# Mutating a nanobody against a DUF1659 protein

The target is a DUF1659 domain-containing protein from Lapidilactobacillus, possibly one domain of it: MEKKWESTSLAYTLMGDSYPEGKKIRKFSNAAESPTEEQLGRFGDAIAKLGLGDTAMMVELTTKKRMAL

The starting binder is a nanobody: EVQLVESGGGLVQPGGSLRLSCAASGRIGSDYAFGWFRQAPGKGRELVASIMGIFGAIYYPDSVEGRFTISRDNAKRMVYLQMNSLRAEDTAVYYCAAALVRGDSEGERYWGQGTQVTVSS

Predicted structure:
Amino acid sequence: MEKKWESTSLAYTLMGDSYPEGKKIRKFSNAAESPTEEQLGRFGDAIAKLGLGDTAMMVELTTKKRMAL
Amino acid sequence: EVQLVESGGGLVQPGGSLRLSCAASGRIGSDYAFGWFRQAPGKGRELVASIMGIFGAIYYPDSVEGRFTISRDNAKRMVYLQMNSLRAEDTAVYYCAAALVRGDSEGERYWGQGTQVTVSS
């Protein structure tokens, strides 16, 4: 029996002087099943730029799969 | 370069709905993010929705989750913000924004001109 992908979510840690503790976590839903490292990095750059010059320092992937019995 | 033009703002009563539209033009790379920001009088700009370009991952802050929905139509180069169950605290100028990475882009971020949303009894 095979596990079937259902969803992937991303949690980016953004660093910036404007944040209370120098960082903020933004969680994104509905990501692609298997983002590449390059995609994660470049979208981290885009998200940071959208957030007024922050830096994306880390991303955590959470993947949910289901299997019918 | 990218140009963004918002539309769809207006006056609405509490509990009402509005849909904002953002038309994007110009050259858009494959690695981009779109967002909706709002700015109420006397406050800073606040990100209320963001959608990644190529695979569509979506972010909302807690203040609007469950009430606002960001979406896009790549064929029409449109980004939308559906706003439901509006409250007086949602009153603000709403801006569409994009952050694009292409070549040696220096972190260009683009804004629209803004559209006013007023939620009032």

The site combines a target helix (Q39 to L50) with a strand and loop (R26 to A32). The binder's CDR2 lies along the strand and reaches target F43, while CDR1 and CDR3 meet the helix. Numbering is sequential along each chain, without an antibody scheme.

All structures and binding effects here are computed, not measured. Each candidate mutates the parent sequence, meaning the best design so far.

## G35L, S50H and R109P

Problem: Are binder mutations G35L, S50H and R109P a gain, a loss or neutral?

Solution: A predicted loss. In the parent sequence, G35 and S50 graze target L50, while R109 rests against it and hydrogen-bonds to its backbone. Proline cannot donate that bond, but the candidate has no reliable pose to show which mutation matters.

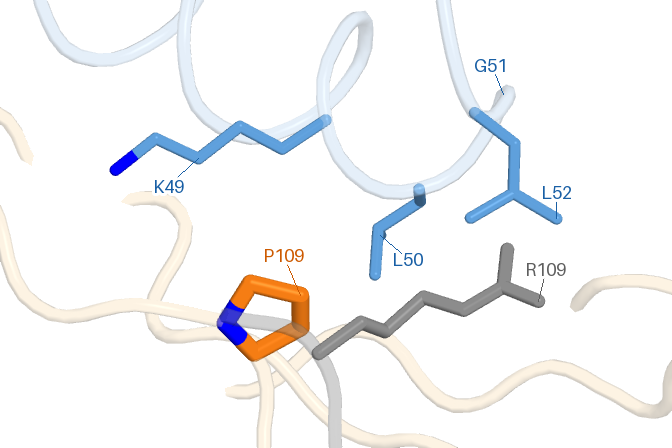
R109P near target K49 and L50, with the old side chain gray, the new one orange and target residues blue. Each close-up shows one of several predicted models, with close polar atoms joined by dashes; the description keeps to bonds found in a majority of the models.

## D31N and R109L

Problem: How would you describe the impact of D31N and R109L?

Solution: Negative, most likely. Binder D31 in CDR1 forms a salt bridge with target R42. Asparagine removes its charge and leucine removes R109's polar tip, so two polar links may go at once. The complex cannot be placed confidently.

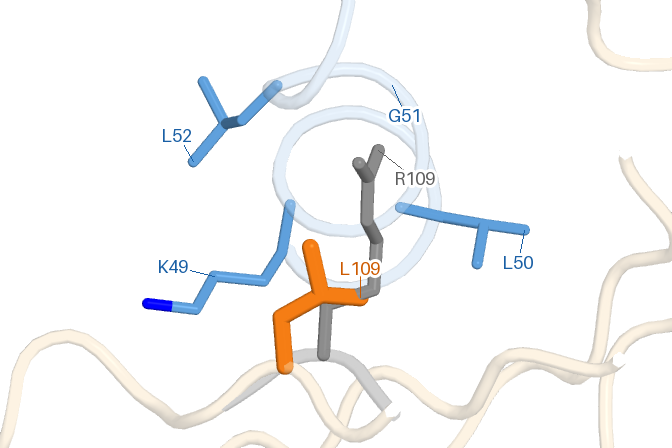
R109L near target K49 and L50.

## D31E, A57G and A99P

Problem: Are D31E, A57G and A99P worth making?

Solution: Probably not; binding is predicted to fall. Binder A57 touches target A31, and binder A99 sits against target K49 and L50. Proline could distort CDR3, but without a dependable pose the cause stays open.

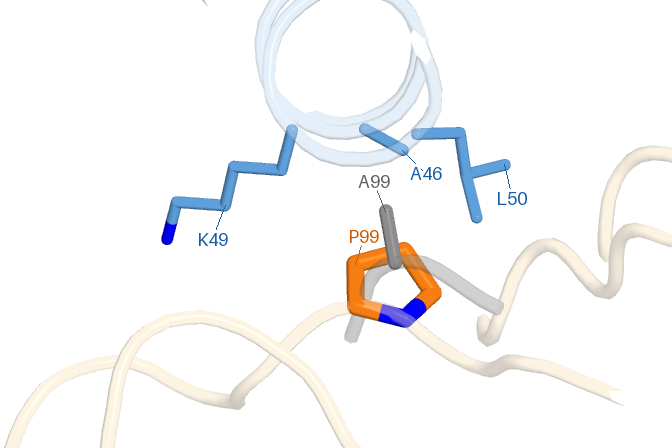
A99P beside target A46, K49 and L50.

## A57P and G107I

Problem: What is the verdict on A57P and G107I: tighter, looser or the same?

Solution: Looser, by prediction, with no clear pose. Binder G107 only brushes target K49. Binder A57 neighbors I58, whose backbone pairs with target S29, so a rigid proline might disturb that pairing.

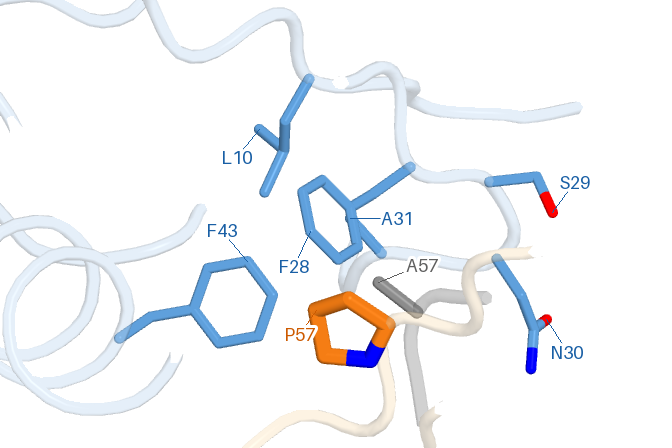
A57P beside target S29, N30 and A31.

## D31E and G35L

Problem: Do D31E and G35L count as a gain, a loss or neutral?

Solution: A computed loss, with an uncertain pose. Glutamate keeps the charge facing target R42 but lengthens its reach. Leucine at binder position 35 may need more room than exists beside target L50.

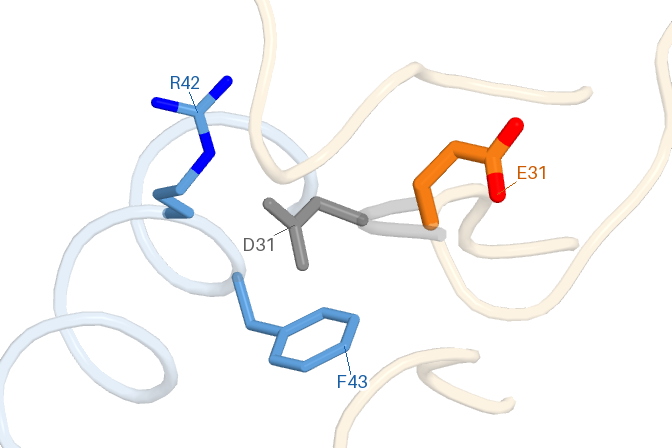
D31E near target R42 and F43, with the variant laid onto the earlier design's pose.

## A33Y and R109W

Problem: What impact do A33Y and R109W have?

Solution: A negative one is predicted, and no convincing pose emerges. Binder A33 fits against target A46, and R109 against target L50. Large aromatic rings could crowd either spot on the helix.

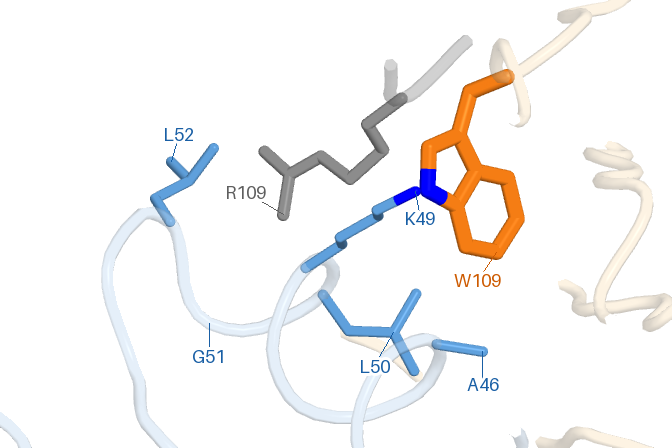
R109W near target A46, K49 and L50.

## G35I, I54V and L100W

Problem: Is it worth trying G35I, I54V and L100W?

Solution: Probably not; weaker binding is expected, and the pose is unresolved. Valine trims binder I54, which contacts target F43. The other mutations add bulk where the binder skims target L50 and K49. Every enlargement of G35 has accompanied a loss, though never alone.

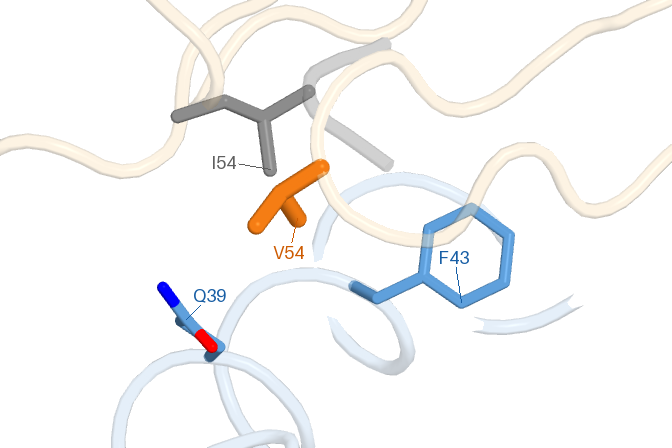
I54V near target Q39 and F43.

## R109I

Problem: Does R109I alone make binding tighter, looser or the same?

Solution: Looser, as modelled, with no trustworthy pose. Isoleucine offers a greasy surface to target L50, but its side chain cannot hydrogen-bond to the backbone there. Arginine's reach and polar tip probably both matter, which fits the losses involving proline, leucine and tryptophan.

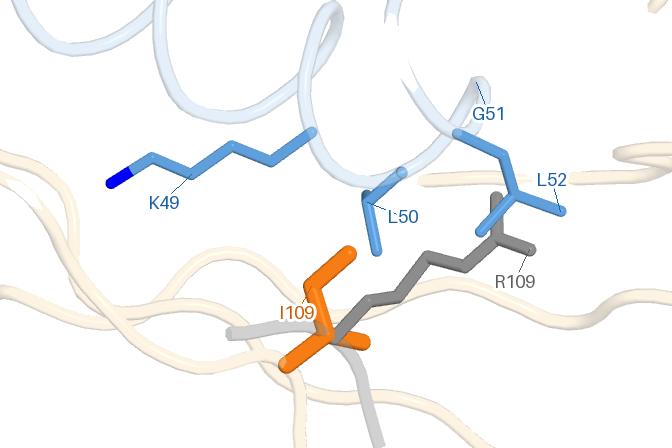
R109I near target K49, L50 and G51.

## Y59V, A98S and G107D

Problem: How should we label Y59V, A98S and G107D: gain, loss or neutral?

Solution: Loss is the prediction, and the binder's placement is unclear. Binder Y59 lies against target R26 and F28 and hydrogen-bonds to R26, which valine's side chain cannot do. A98 and G107 make only glancing contact with the helix, so Y59V is a plausible but unproven cause.

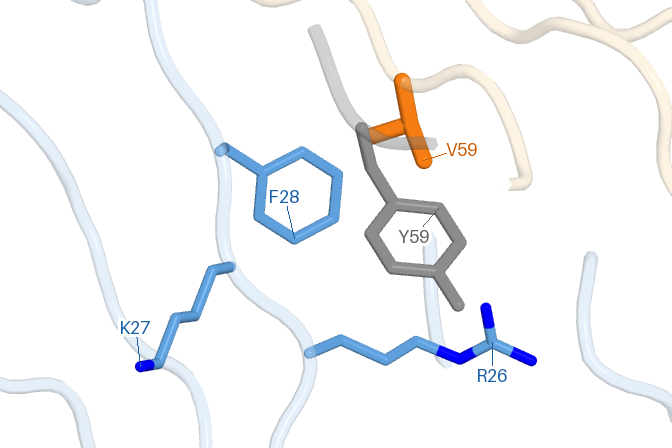
Y59V beside target R26, K27 and F28.

## D31W, F55Y and Y59D

Problem: How do D31W, F55Y and Y59D affect binding?

Solution: Negligibly, most likely. Binder W31 exchanges the salt bridge for packing against target Q39, R42 and F43. Binder Y55 keeps F43, trades L10 for A32 and hydrogen-bonds to Q39. Binder D59 forms a salt bridge with target R26, while I58 loses a hydrogen bond to S29. Gains and losses may cancel, and the parent sequence stays.

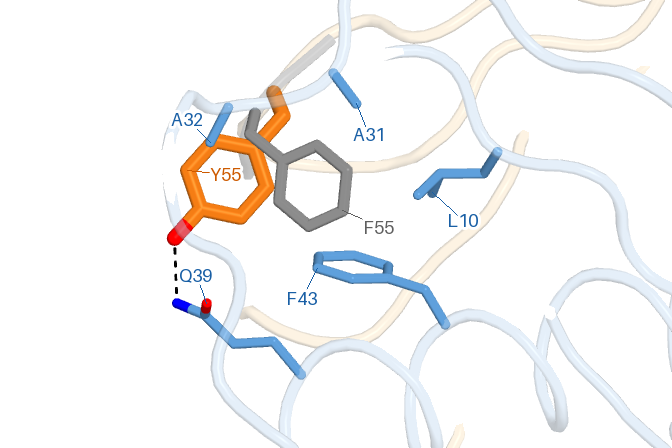
F55Y among target L10, A32, Q39 and F43.

## D31E, F34Y and A99I

Problem: Are D31E, F34Y and A99I worthwhile?

Solution: Probably not; predicted binding drops and no pose stands out. Besides lengthening the acid facing target R42, this candidate enlarges two binder residues near target L50. Isoleucine may overfill A99's space, though its effect is not isolated.

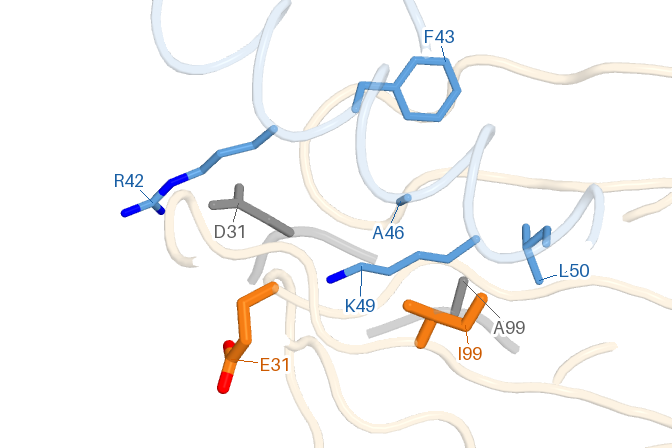
A99I and D31E near target R42, A46, K49 and L50.

## I54G and I58T

Problem: Tighter, looser or the same with I54G and I58T?

Solution: Tighter, by prediction. Binder G54 retains only faint contact with target F43. Binder T58 keeps the backbone pairing with target S29 but loses a second hydrogen bond to it, and binder M52 loses target I47. The contacts do not explain the gain, though glycine might let CDR2 relax. Both mutations enter the parent sequence.

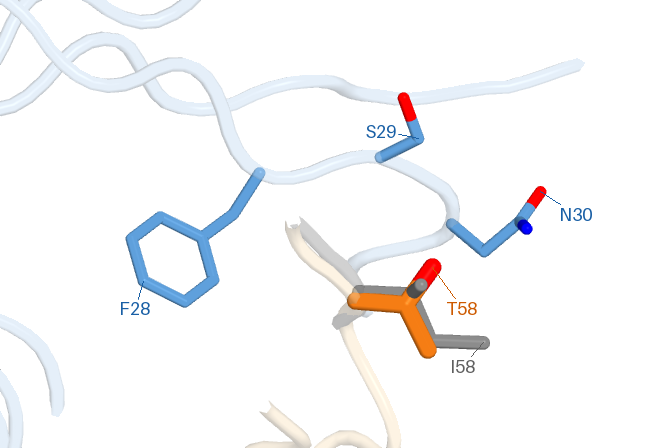
I58T beside target F28, S29 and N30.

## G54D, Y59R and G107Y

Problem: Gain, loss or neutral for G54D, Y59R and G107Y?

Solution: A large predicted loss, with no credible pose. Binder D54 would put a charge near hydrophobic target F43, and binder R59 would face the like charge of target R26. Either could hurt. G107 has no stable target contact in this parent sequence.

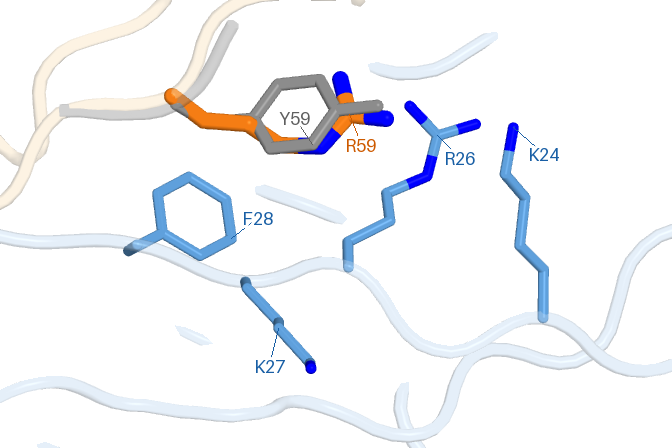
Y59R near target K24, R26 and F28.

## F55I, A57G and G107S

Problem: How would you describe the effect of F55I, A57G and G107S?

Solution: Strongly positive, most likely. Binder I55 keeps target Q39 and F43, gives up L10 and A31, reaches P35 and forms a backbone hydrogen bond with A32. Binder G57 trades its contact with target A31 for a backbone bond to N30. Binder M52 regains target I47 and R109 picks up K49, while S107 makes no lasting contact.

Smaller side chains may let CDR2 settle closer and extend its backbone pairing. The credit cannot be divided, and A57G also appears in an earlier losing candidate. All three mutations carry forward.

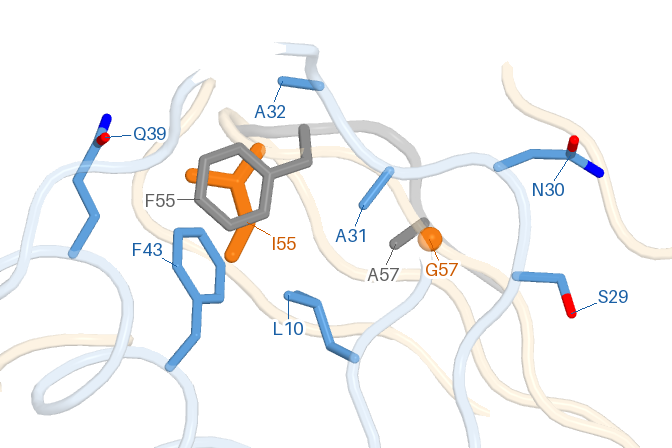
F55I and A57G beside target N30, A32, Q39 and F43.

## G53I

Problem: Is G53I in CDR2 worth it?

Solution: Probably, yes; a large gain is predicted. Binder I53 only grazes target F43, just as glycine does. Binder A33 gains target I47, while V101 loses A46. These shifts hardly explain the size of the gain; a branched side chain might steady the loop. I53 joins the parent sequence.

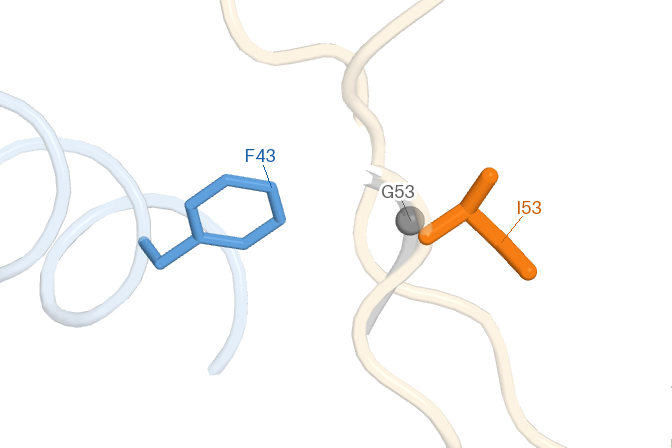
G53I near target F43.

## Y59E

Problem: What is the verdict on Y59E?

Solution: Looser, as computed. Binder E59 forms a salt bridge with target R26 and still touches F28. Although binder A33 gains target L50, the binder's L47, S50 and R109 lose contact with target L52, F28 and L50, respectively. Tyrosine's ring may seat the binder better than a charge does; aspartate breaks even here only alongside other mutations. Y59 stays.

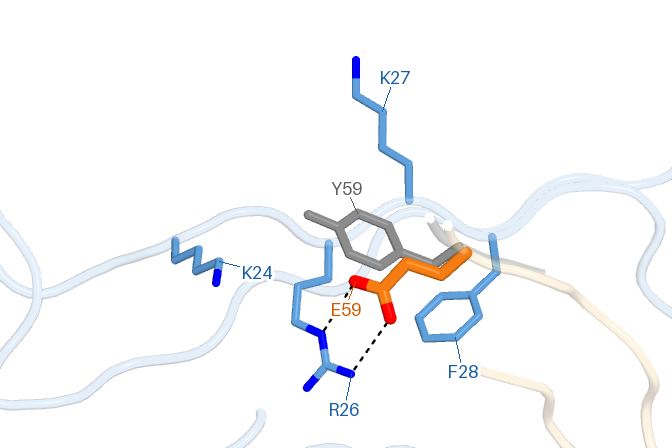
Y59E near target R26, K27 and F28.

## What this target wants

The best design carries G53I, I54G, F55I, A57G, I58T and G107S. It has a confidently modelled interface and is predicted to bind far better than the start.

Its sequence: EVQLVESGGGLVQPGGSLRLSCAASGRIGSDYAFGWFRQAPGKGRELVASIMIGIGGTYYPDSVEGRFTISRDNAKRMVYLQMNSLRAEDTAVYYCAAALVRGDSESERYWGQGTQVTVSS

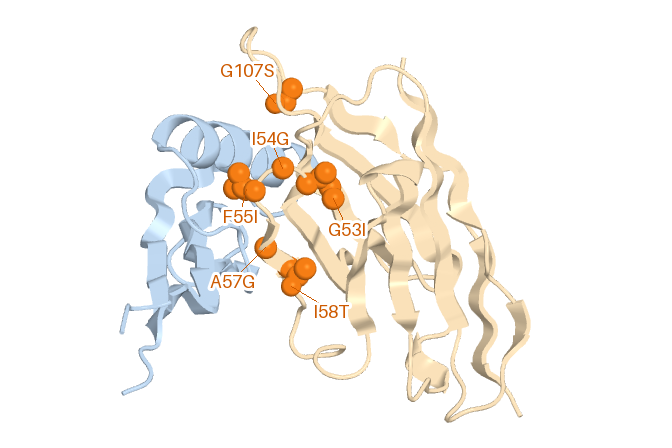
The final complex, with the target pale blue, the binder pale orange and side chains that differ from the start as orange spheres.

The predictions favor a CDR2 whose backbone pairs with the target, through binder I55, G57 and T58 to target A32, N30 and S29. They favor isoleucine at binder position 53, and glycine at 54 and 57, though both glycines arrive with other mutations.

Hydrophobic side chains cover the neighboring surface. Binder M52 meets target Y12, F28, F43 and I47, while binder I55 and V101 also touch F43 and binder F37 meets target L50. Small binder residues A33 and A99 fit against the helix.

At the edges, the predictions favor binder Y59 against target R26 and F28, and binder R109, which now hydrogen-bonds to the backbone of target K49. The starting salt bridge to target R42 appears dispensable, since binder D31 ends up against F43 instead.

They disfavor hydrophobic replacements for R109 and glutamate in place of Y59. Less certainly, because these occur only in combinations, they disfavor proline at the contacting positions and extra bulk at binder positions 33, 35 and 99.